The starting design was an antibody Fv of 227 residues, directed at a SET domain-containing protein-lysine N-methyltransferase from an Acidimicrobiia bacterium. It sat across a patch of strands and adjoining loops, touching the target with both chains. All structures and binding effects described here were predicted by computation, and none is an experimental result.

Target sequence: MPPPPTDEIASTTRTYVAPSPYGGRGVFAAEPIAAGEVVEVAPVLVVEADEIEALNGTALRDHWYGWGDDGDAAVGLGHASLYNHAADPSCDYEAHDTIDALVLVARRAIAVDEELTIDYTGGGVNELWFDPR

Starting design: VH: QVQLVQSGAEVKKPGSSVKVSCKASGGDDSFGNYYISWVRQAPGQGLEWMGGINPSVGIANYAQKFQGRVTITADESTSTAYMELSSLRSEDTAVYYCARGKAGEKDNVWGQGTTVTVSS VL: DIQMTQSPSSVSTSVGDRVTITCRASQDIYNYLAWYQQKPGKAPKLLIYDADTLQSGVPSRFSGSGSGTDFTLTISTLQPEDFATYYCQQMYSLPFTFGGGTKVDIK

Predicted complex (target, then binder):
Amino acid sequence: MPPPPTDEIASTTRTYVAPSPYGGRGVFAAEPIAAGEVVEVAPVLVVEADEIEALNGTALRDHWYGWGDDGDAAVGLGHASLYNHAADPSCDYEAHDTIDALVLVARRAIAVDEELTIDYTGGGVNELWFDPR
Amino acid sequence: QVQLVQSGAEVKKPGSSVKVSCKASGGDDSFGNYYISWVRQAPGQGLEWMGGINPSVGIANYAQKFQGRVTITADESTSTAYMELSSLRSEDTAVYYCARGKAGEKDNVWGQGTTVTVSS
Amino acid sequence: DIQMTQSPSSVSTSVGDRVTITCRASQDIYNYLAWYQQKPGKAPKLLIYDADTLQSGVPSRFSGSGSGTDFTLTISTLQPEDFATYYCQQMYSLPFTFGGGTKVDIK
């Protein structure tokens, strides 16, 4: 049995993680991305509201999103918990319609190697709970 | 060869809502791979982008002018996008187009247009 | 939002003339600009994408140029079927705004 084509794996990854001028690590475009395109569909791990205090006692304190209407949290897998903040972000993010996932969509055209950013305040809708650097 | 076929003309009273459909048919392409925009044109006026949707994930974007009055959705199982405009006024009398395509895409396709007339 | 200023708003001209239509963006949109032709009662038709790339099936008398903020559509030798309204649209950033249009009429 031949192995799966290696291009199948590459075709699913549009972003990469590297050191960021914003501090720490950031998420960067691995290829050009047009406005309106999906950048990433990232599965999340949902953490119920009564478990958030425990979550905040770990390294994940600054790496979760508010989720649903009951005060739950979501930890983004893939690169979703590593995007840095900008007030004029390159990406929007929303919960997926039907699965436990975050969807990141380009607000504008993005060049290869450009850092991808989100607005941690969610434009006043879904906020990240921690202070951006 | 993909085609976008829109629902028929509508006559509406002020204060009501209208929902226009846009069905993709033909071609080999997955409906969810293409951004669908809604564009309107009032009589004698220019083209106005209203909003659009990425059907694969159900994420819609709206021009500020229409925020709060327009809802754009898509159904991958039927290859159909929808635009609903509420609280209609006479100024909403226009032809409403759906179009698919994104930057750099040579396969830009437009629906035939749907005339919406708002009159008392 | 990116404002697209298109000029002139109309031009009266004759078959065989060279027609130049301009579009100016309020910020850098690089080459993310499309040009459309629209005839009465019809949907717009894509002529040019990426500022200067001619869509398949569009006659070579149409050309586009420019980058950044200033863009031009040129019809080198106007034909009878070219009397129409022309629109630019920026495709760089949502919302994808249109210019106000240029009506090309017979003199």

Residues are numbered sequentially along each chain, and those not labelled heavy or light belong to the target. Heavy Tyr35 in CDR-H1 lay against Gly36. In CDR-H2, heavy Asn54 hydrogen-bonded to the Gly36 backbone, heavy Val57 met Val38 and Val103, and heavy Ile59 rested on the strand residues Glu94, Val103 and Val105. Heavy Lys102 in CDR-H3 formed a salt bridge with Glu37. Light Tyr92, Ser93 and Leu94 in CDR-L3 ran along the loop from Arg107 to Ala109, making backbone hydrogen bonds at both ends, while light Tyr32 touched Ala109 and light Phe96 touched Ala35. Each mutant was made from, and compared with, the best design up to that point, termed the parent sequence.

Substituting heavy Lys102 to Pro made the modelled interface deteriorate sharply. The lysine had lain along Glu37 and paired with its charge, whereas the mutant could not be placed on the target with confidence. Proline offers neither reach nor charge and may also have distorted CDR-H3. The lysine was retained.

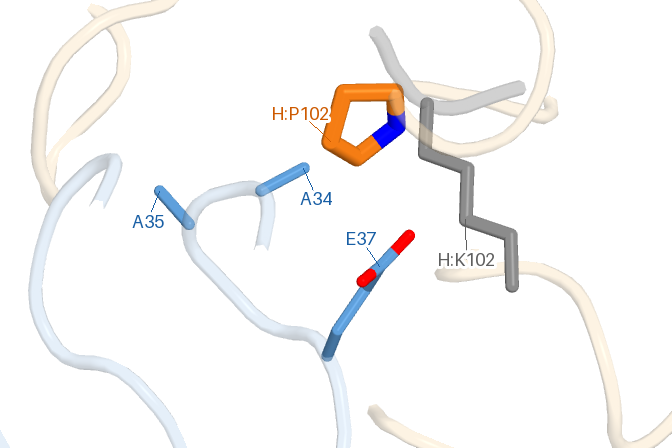
Heavy Lys102 to Pro near Ala34, Ala35 and Glu37, with the old side chain in gray, the new one in orange and target residues in blue. Only one of the repeated predictions is pictured each time, with dashes for its possible hydrogen bonds; the text goes by what most predictions agree on, which may be fewer bonds.

A mutant combining heavy Gly58 to Ser and heavy Asn61 to His ranked higher. In CDR-H2, heavy position 58 only grazed Asp97 both before and after. Heavy Asn61 had scarcely reached Asp92, but the histidine settled against Val105. Its ring may have added useful packing, although the contributions of the two substitutions could not be separated. Both entered the parent sequence.

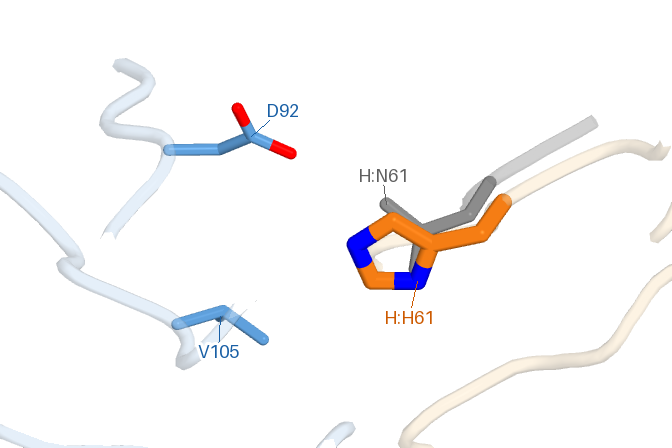
Heavy Asn61 to His, shown with Asp92 and Val105.

With heavy Ile59 to Phe, computed binding went up substantially. In the parent sequence the isoleucine touched Glu94 and Val105, and the phenylalanine extended this footprint to Asp92, Tyr93 and Val103. A broad, flat ring probably suited this strand surface because it could cover the valines along with the nonpolar parts of their neighbours. The substitution was carried forward.

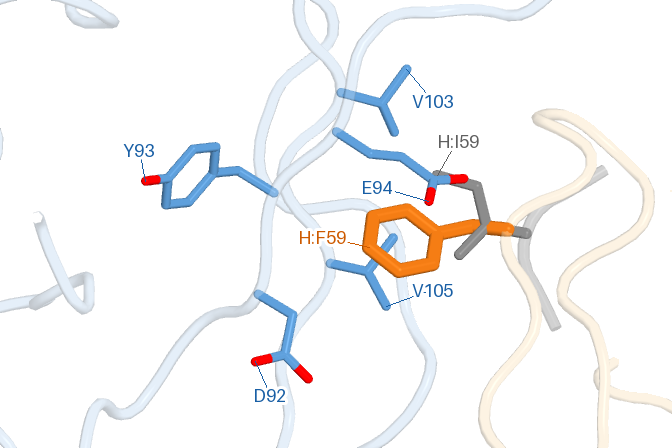
Heavy Ile59 to Phe beside Asp92, Tyr93, Glu94, Val103 and Val105.

The pair light Tyr92 to Trp and light Leu94 to Trp underperformed severely in silico. Light Tyr92 had leaned on Arg108 and Ala109 and light Leu94 on Arg107, with their backbones hydrogen-bonded to Ala109 and Arg107, respectively. No reliable binding mode emerged for the mutant. The bulky indoles may have prevented the close approach that backbone pairing requires, but either one could have been responsible. Neither was kept.

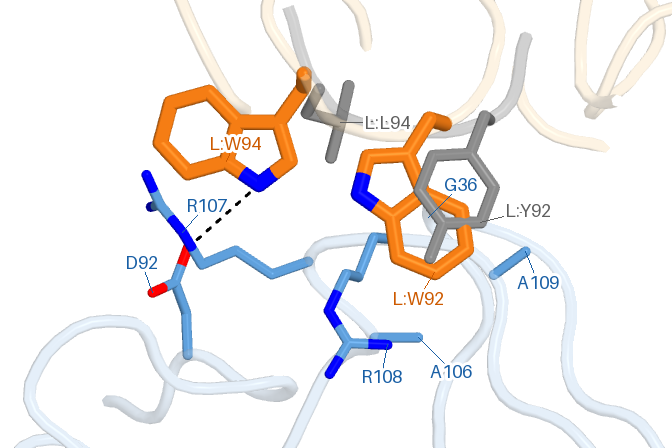
Light Tyr92 to Trp and light Leu94 to Trp, with Ala106, Arg107, Arg108 and Ala109 among the target residues drawn.

Light Ser93 to Pro was expected to give a weaker binder. Proline lay against Arg108 as serine had, and light Tyr92 even gained a hydrogen bond to that arginine, so the contacts did not explain the decline. One possibility was that proline strained a stretch of backbone whose flanking residues paired with the target. Serine remained.

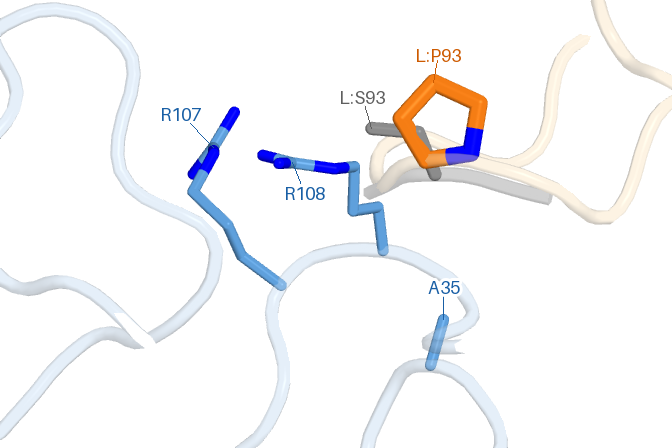
Light Ser93 to Pro near Ala35, Arg107 and Arg108.

Computed binding went down steeply when heavy Phe59 to Leu was combined with heavy Lys102 to Asp. Of the surface covered by the phenylalanine, leucine reached only Val105. The aspartate made no lasting contact and replaced the salt bridge partner of Glu37 with a like charge. The Fv also shifted on the target, and light Leu94 lost its packing against Arg107. Both substitutions plausibly contributed, and the parent sequence was unchanged.

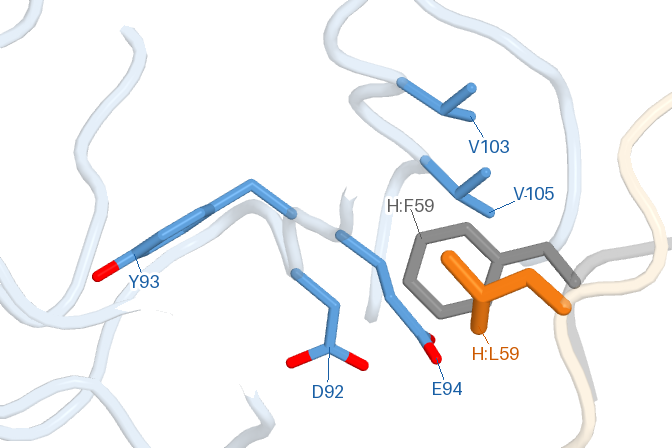
Heavy Phe59 to Leu, shown with Asp92, Tyr93, Glu94, Val103 and Val105.

The modelled interface improved on changing heavy Asn54 to Thr. Both residues hydrogen-bonded to the backbone of Gly36, so the gain was not evident from the contacts. The compact, branched threonine may have held that bond with less side-chain freedom to lose. This mutant became the parent sequence.

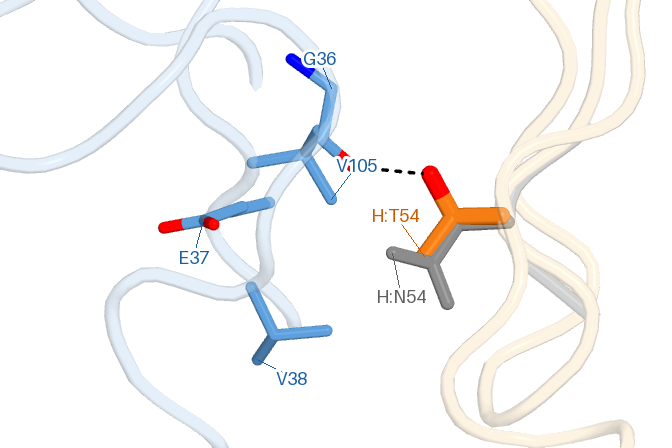
Heavy Asn54 to Thr beside Gly36, Glu37, Val38 and Val105.

Heavy Phe59 to Val ranked lower. Valine still touched Glu94, Val103 and Val105 but fell short of Asp92 and Tyr93. Together with the earlier isoleucine comparison, this suggested that hydrophobicity alone was less useful here than the breadth of an aromatic ring. Phenylalanine was retained.

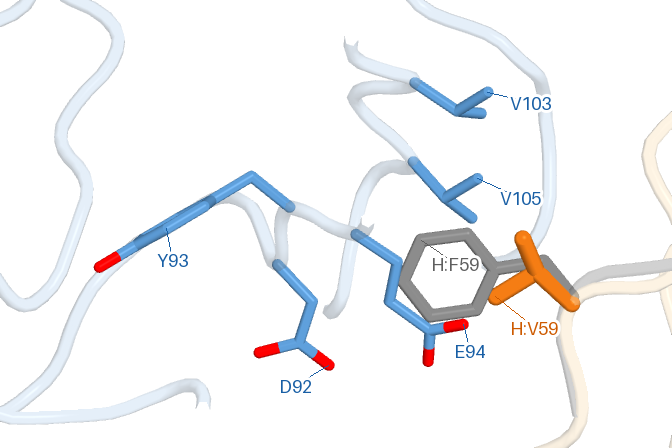
Heavy Phe59 to Val against Asp92, Tyr93, Glu94, Val103 and Val105.

The mutant carrying heavy Phe59 to Arg and light Tyr92 to Leu was predicted to be a much weaker binder. It removed both the ring that covered the strands and the ring that lay on Arg108 and Ala109, and its position on the target was uncertain. This mutant alone could not show which loss mattered more, and it was discarded.

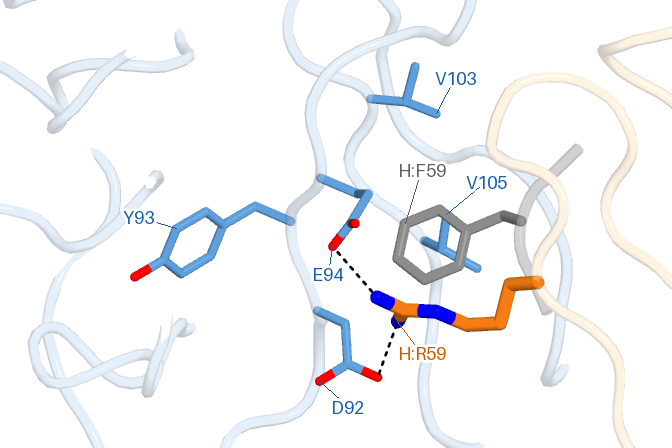
Heavy Phe59 to Arg from the double mutant, with Asp92, Tyr93, Glu94, Val103 and Val105.

On its own, heavy Phe59 to Arg also ranked far lower. The broad packing of the phenylalanine again gave way to a complex that could not be modelled with confidence. Although Asp92 and Glu94 might seem to invite a positive charge, a flexible, charged side chain was probably a poor cover for Val103 and Val105. This substitution was enough to account for the preceding result, leaving the effect of light Leu92 unknown. It was not adopted.

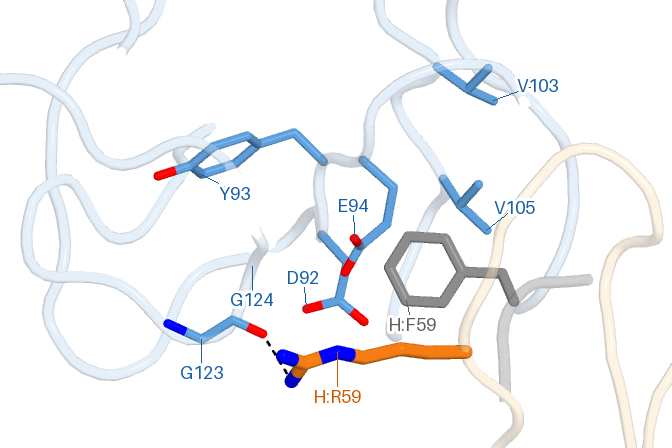
Heavy Phe59 to Arg as a single substitution, with Asp92, Tyr93, Glu94, Val103 and Val105 among the residues drawn.

Introducing heavy Thr54 to Leu together with heavy Ser58 to Arg caused the modelled interface to deteriorate. Leucine gave up the hydrogen bond to Gly36 and lay on Glu37 and Val38 instead, while arginine turned a marginal contact with Asp97 into a salt bridge. An exposed ion pair may have been too little compensation for the lost bond, though neither substitution was tested alone. Both were dropped.

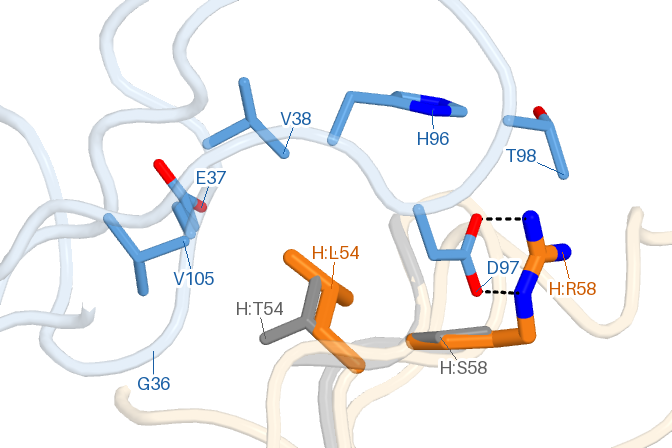
Heavy Thr54 to Leu and heavy Ser58 to Arg, with surrounding target residues including Gly36, Glu37, Val38 and Asp97.

Heavy Thr54 to Asp underperformed the parent sequence in silico. Aspartate touched Val38 but lost the bond to Gly36, and a new hydrogen bond from heavy Ser58 to Asp97 did not make up the difference. Unlike threonine and asparagine, a charged aspartate side chain cannot donate a hydrogen bond to a backbone carbonyl, and it may also have been repelled by Glu37. Threonine stayed.

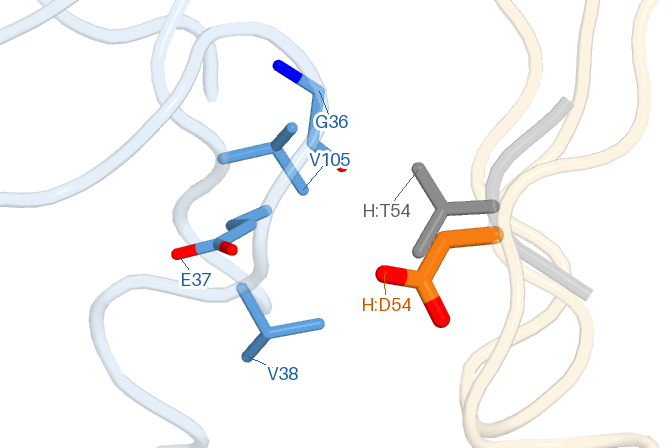
Heavy Thr54 to Asp near Gly36, Glu37, Val38 and Val105.

For light Phe96 to Tyr, computed binding went down. The CDR-L3 ring stayed on Ala35 and its new hydroxyl hydrogen-bonded to that residue's backbone, so the contacts gave no clear reason. Removing water from the hydroxyl may have cost more than the bond returned. The substitution was not kept.

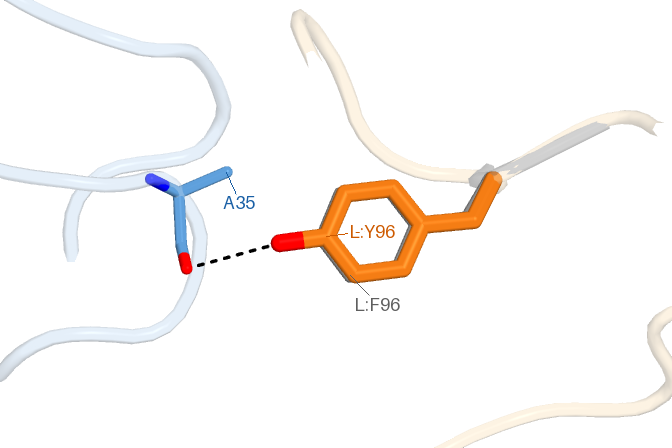
Light Phe96 to Tyr next to Ala35.

Heavy Tyr35 to Leu, paired with light Tyr92 to Asn, was expected to yield a weaker binder. Leucine hardly reached Gly36, on which the tyrosine had rested. Asparagine preserved the backbone hydrogen bond with Ala109 but lost the packing on Arg108 and Ala109. Reduced surface contact at either site could have caused the decline, and both tyrosines were retained.

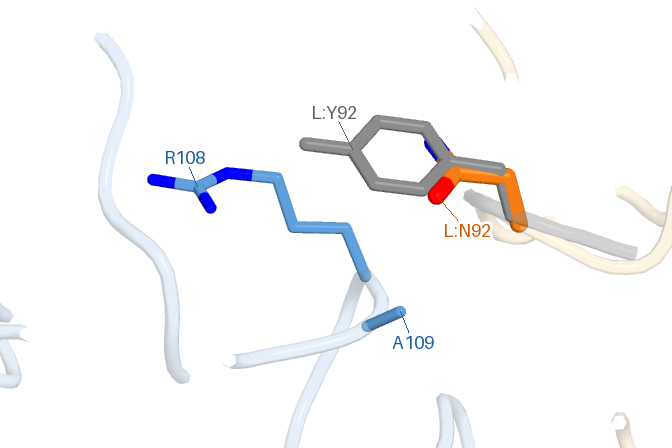
Light Tyr92 to Asn, shown with Arg108 and Ala109.

The best design overall therefore carried heavy Asn54 to Thr, Gly58 to Ser, Ile59 to Phe and Asn61 to His, all in CDR-H2. It ranked far higher than the starting design, and its interface was predicted with confidence. In this model, heavy His61 hydrogen-bonded to Asp92 instead of resting on Val105.

Final design: VH: QVQLVQSGAEVKKPGSSVKVSCKASGGDDSFGNYYISWVRQAPGQGLEWMGGITPSVSFAHYAQKFQGRVTITADESTSTAYMELSSLRSEDTAVYYCARGKAGEKDNVWGQGTTVTVSS VL: DIQMTQSPSSVSTSVGDRVTITCRASQDIYNYLAWYQQKPGKAPKLLIYDADTLQSGVPSRFSGSGSGTDFTLTISTLQPEDFATYYCQQMYSLPFTFGGGTKVDIK

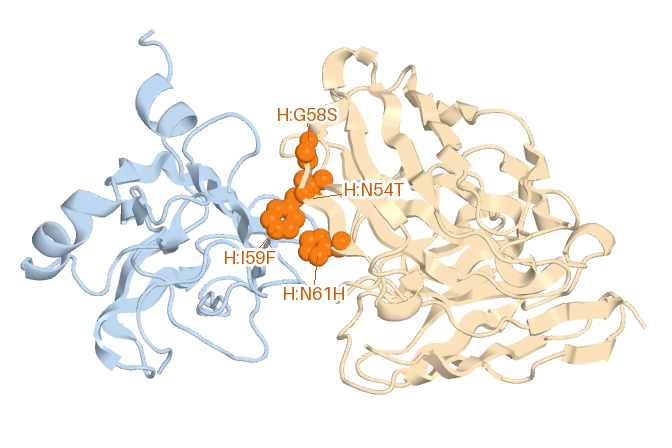
The final complex, with the target in pale blue, the binder in pale orange and side chains that differ from the start as orange spheres.

Taken together, the predictions favored a broad aromatic ring at heavy position 59 over the strands, a compact neutral hydrogen-bond donor at heavy 54 facing Gly36, and lysine at heavy 102 opposite Glu37. Serine at heavy 58 and histidine at heavy 61 were supported only as a pair. Along Arg107 to Ala109, they favored keeping light Tyr92, Ser93 and Leu94 with their backbone pairing, and nearby, light Phe96 on Ala35 and, less certainly, heavy Tyr35 on Gly36. They argued against smaller or charged residues at heavy 59, proline at heavy 102 or light 93, paired tryptophans in CDR-L3, and giving up the Gly36 bond for contacts elsewhere. An added hydrogen bond or salt bridge did not by itself ensure better predicted binding, and the largest gain came from covering more of the strand surface around Val103 and Val105.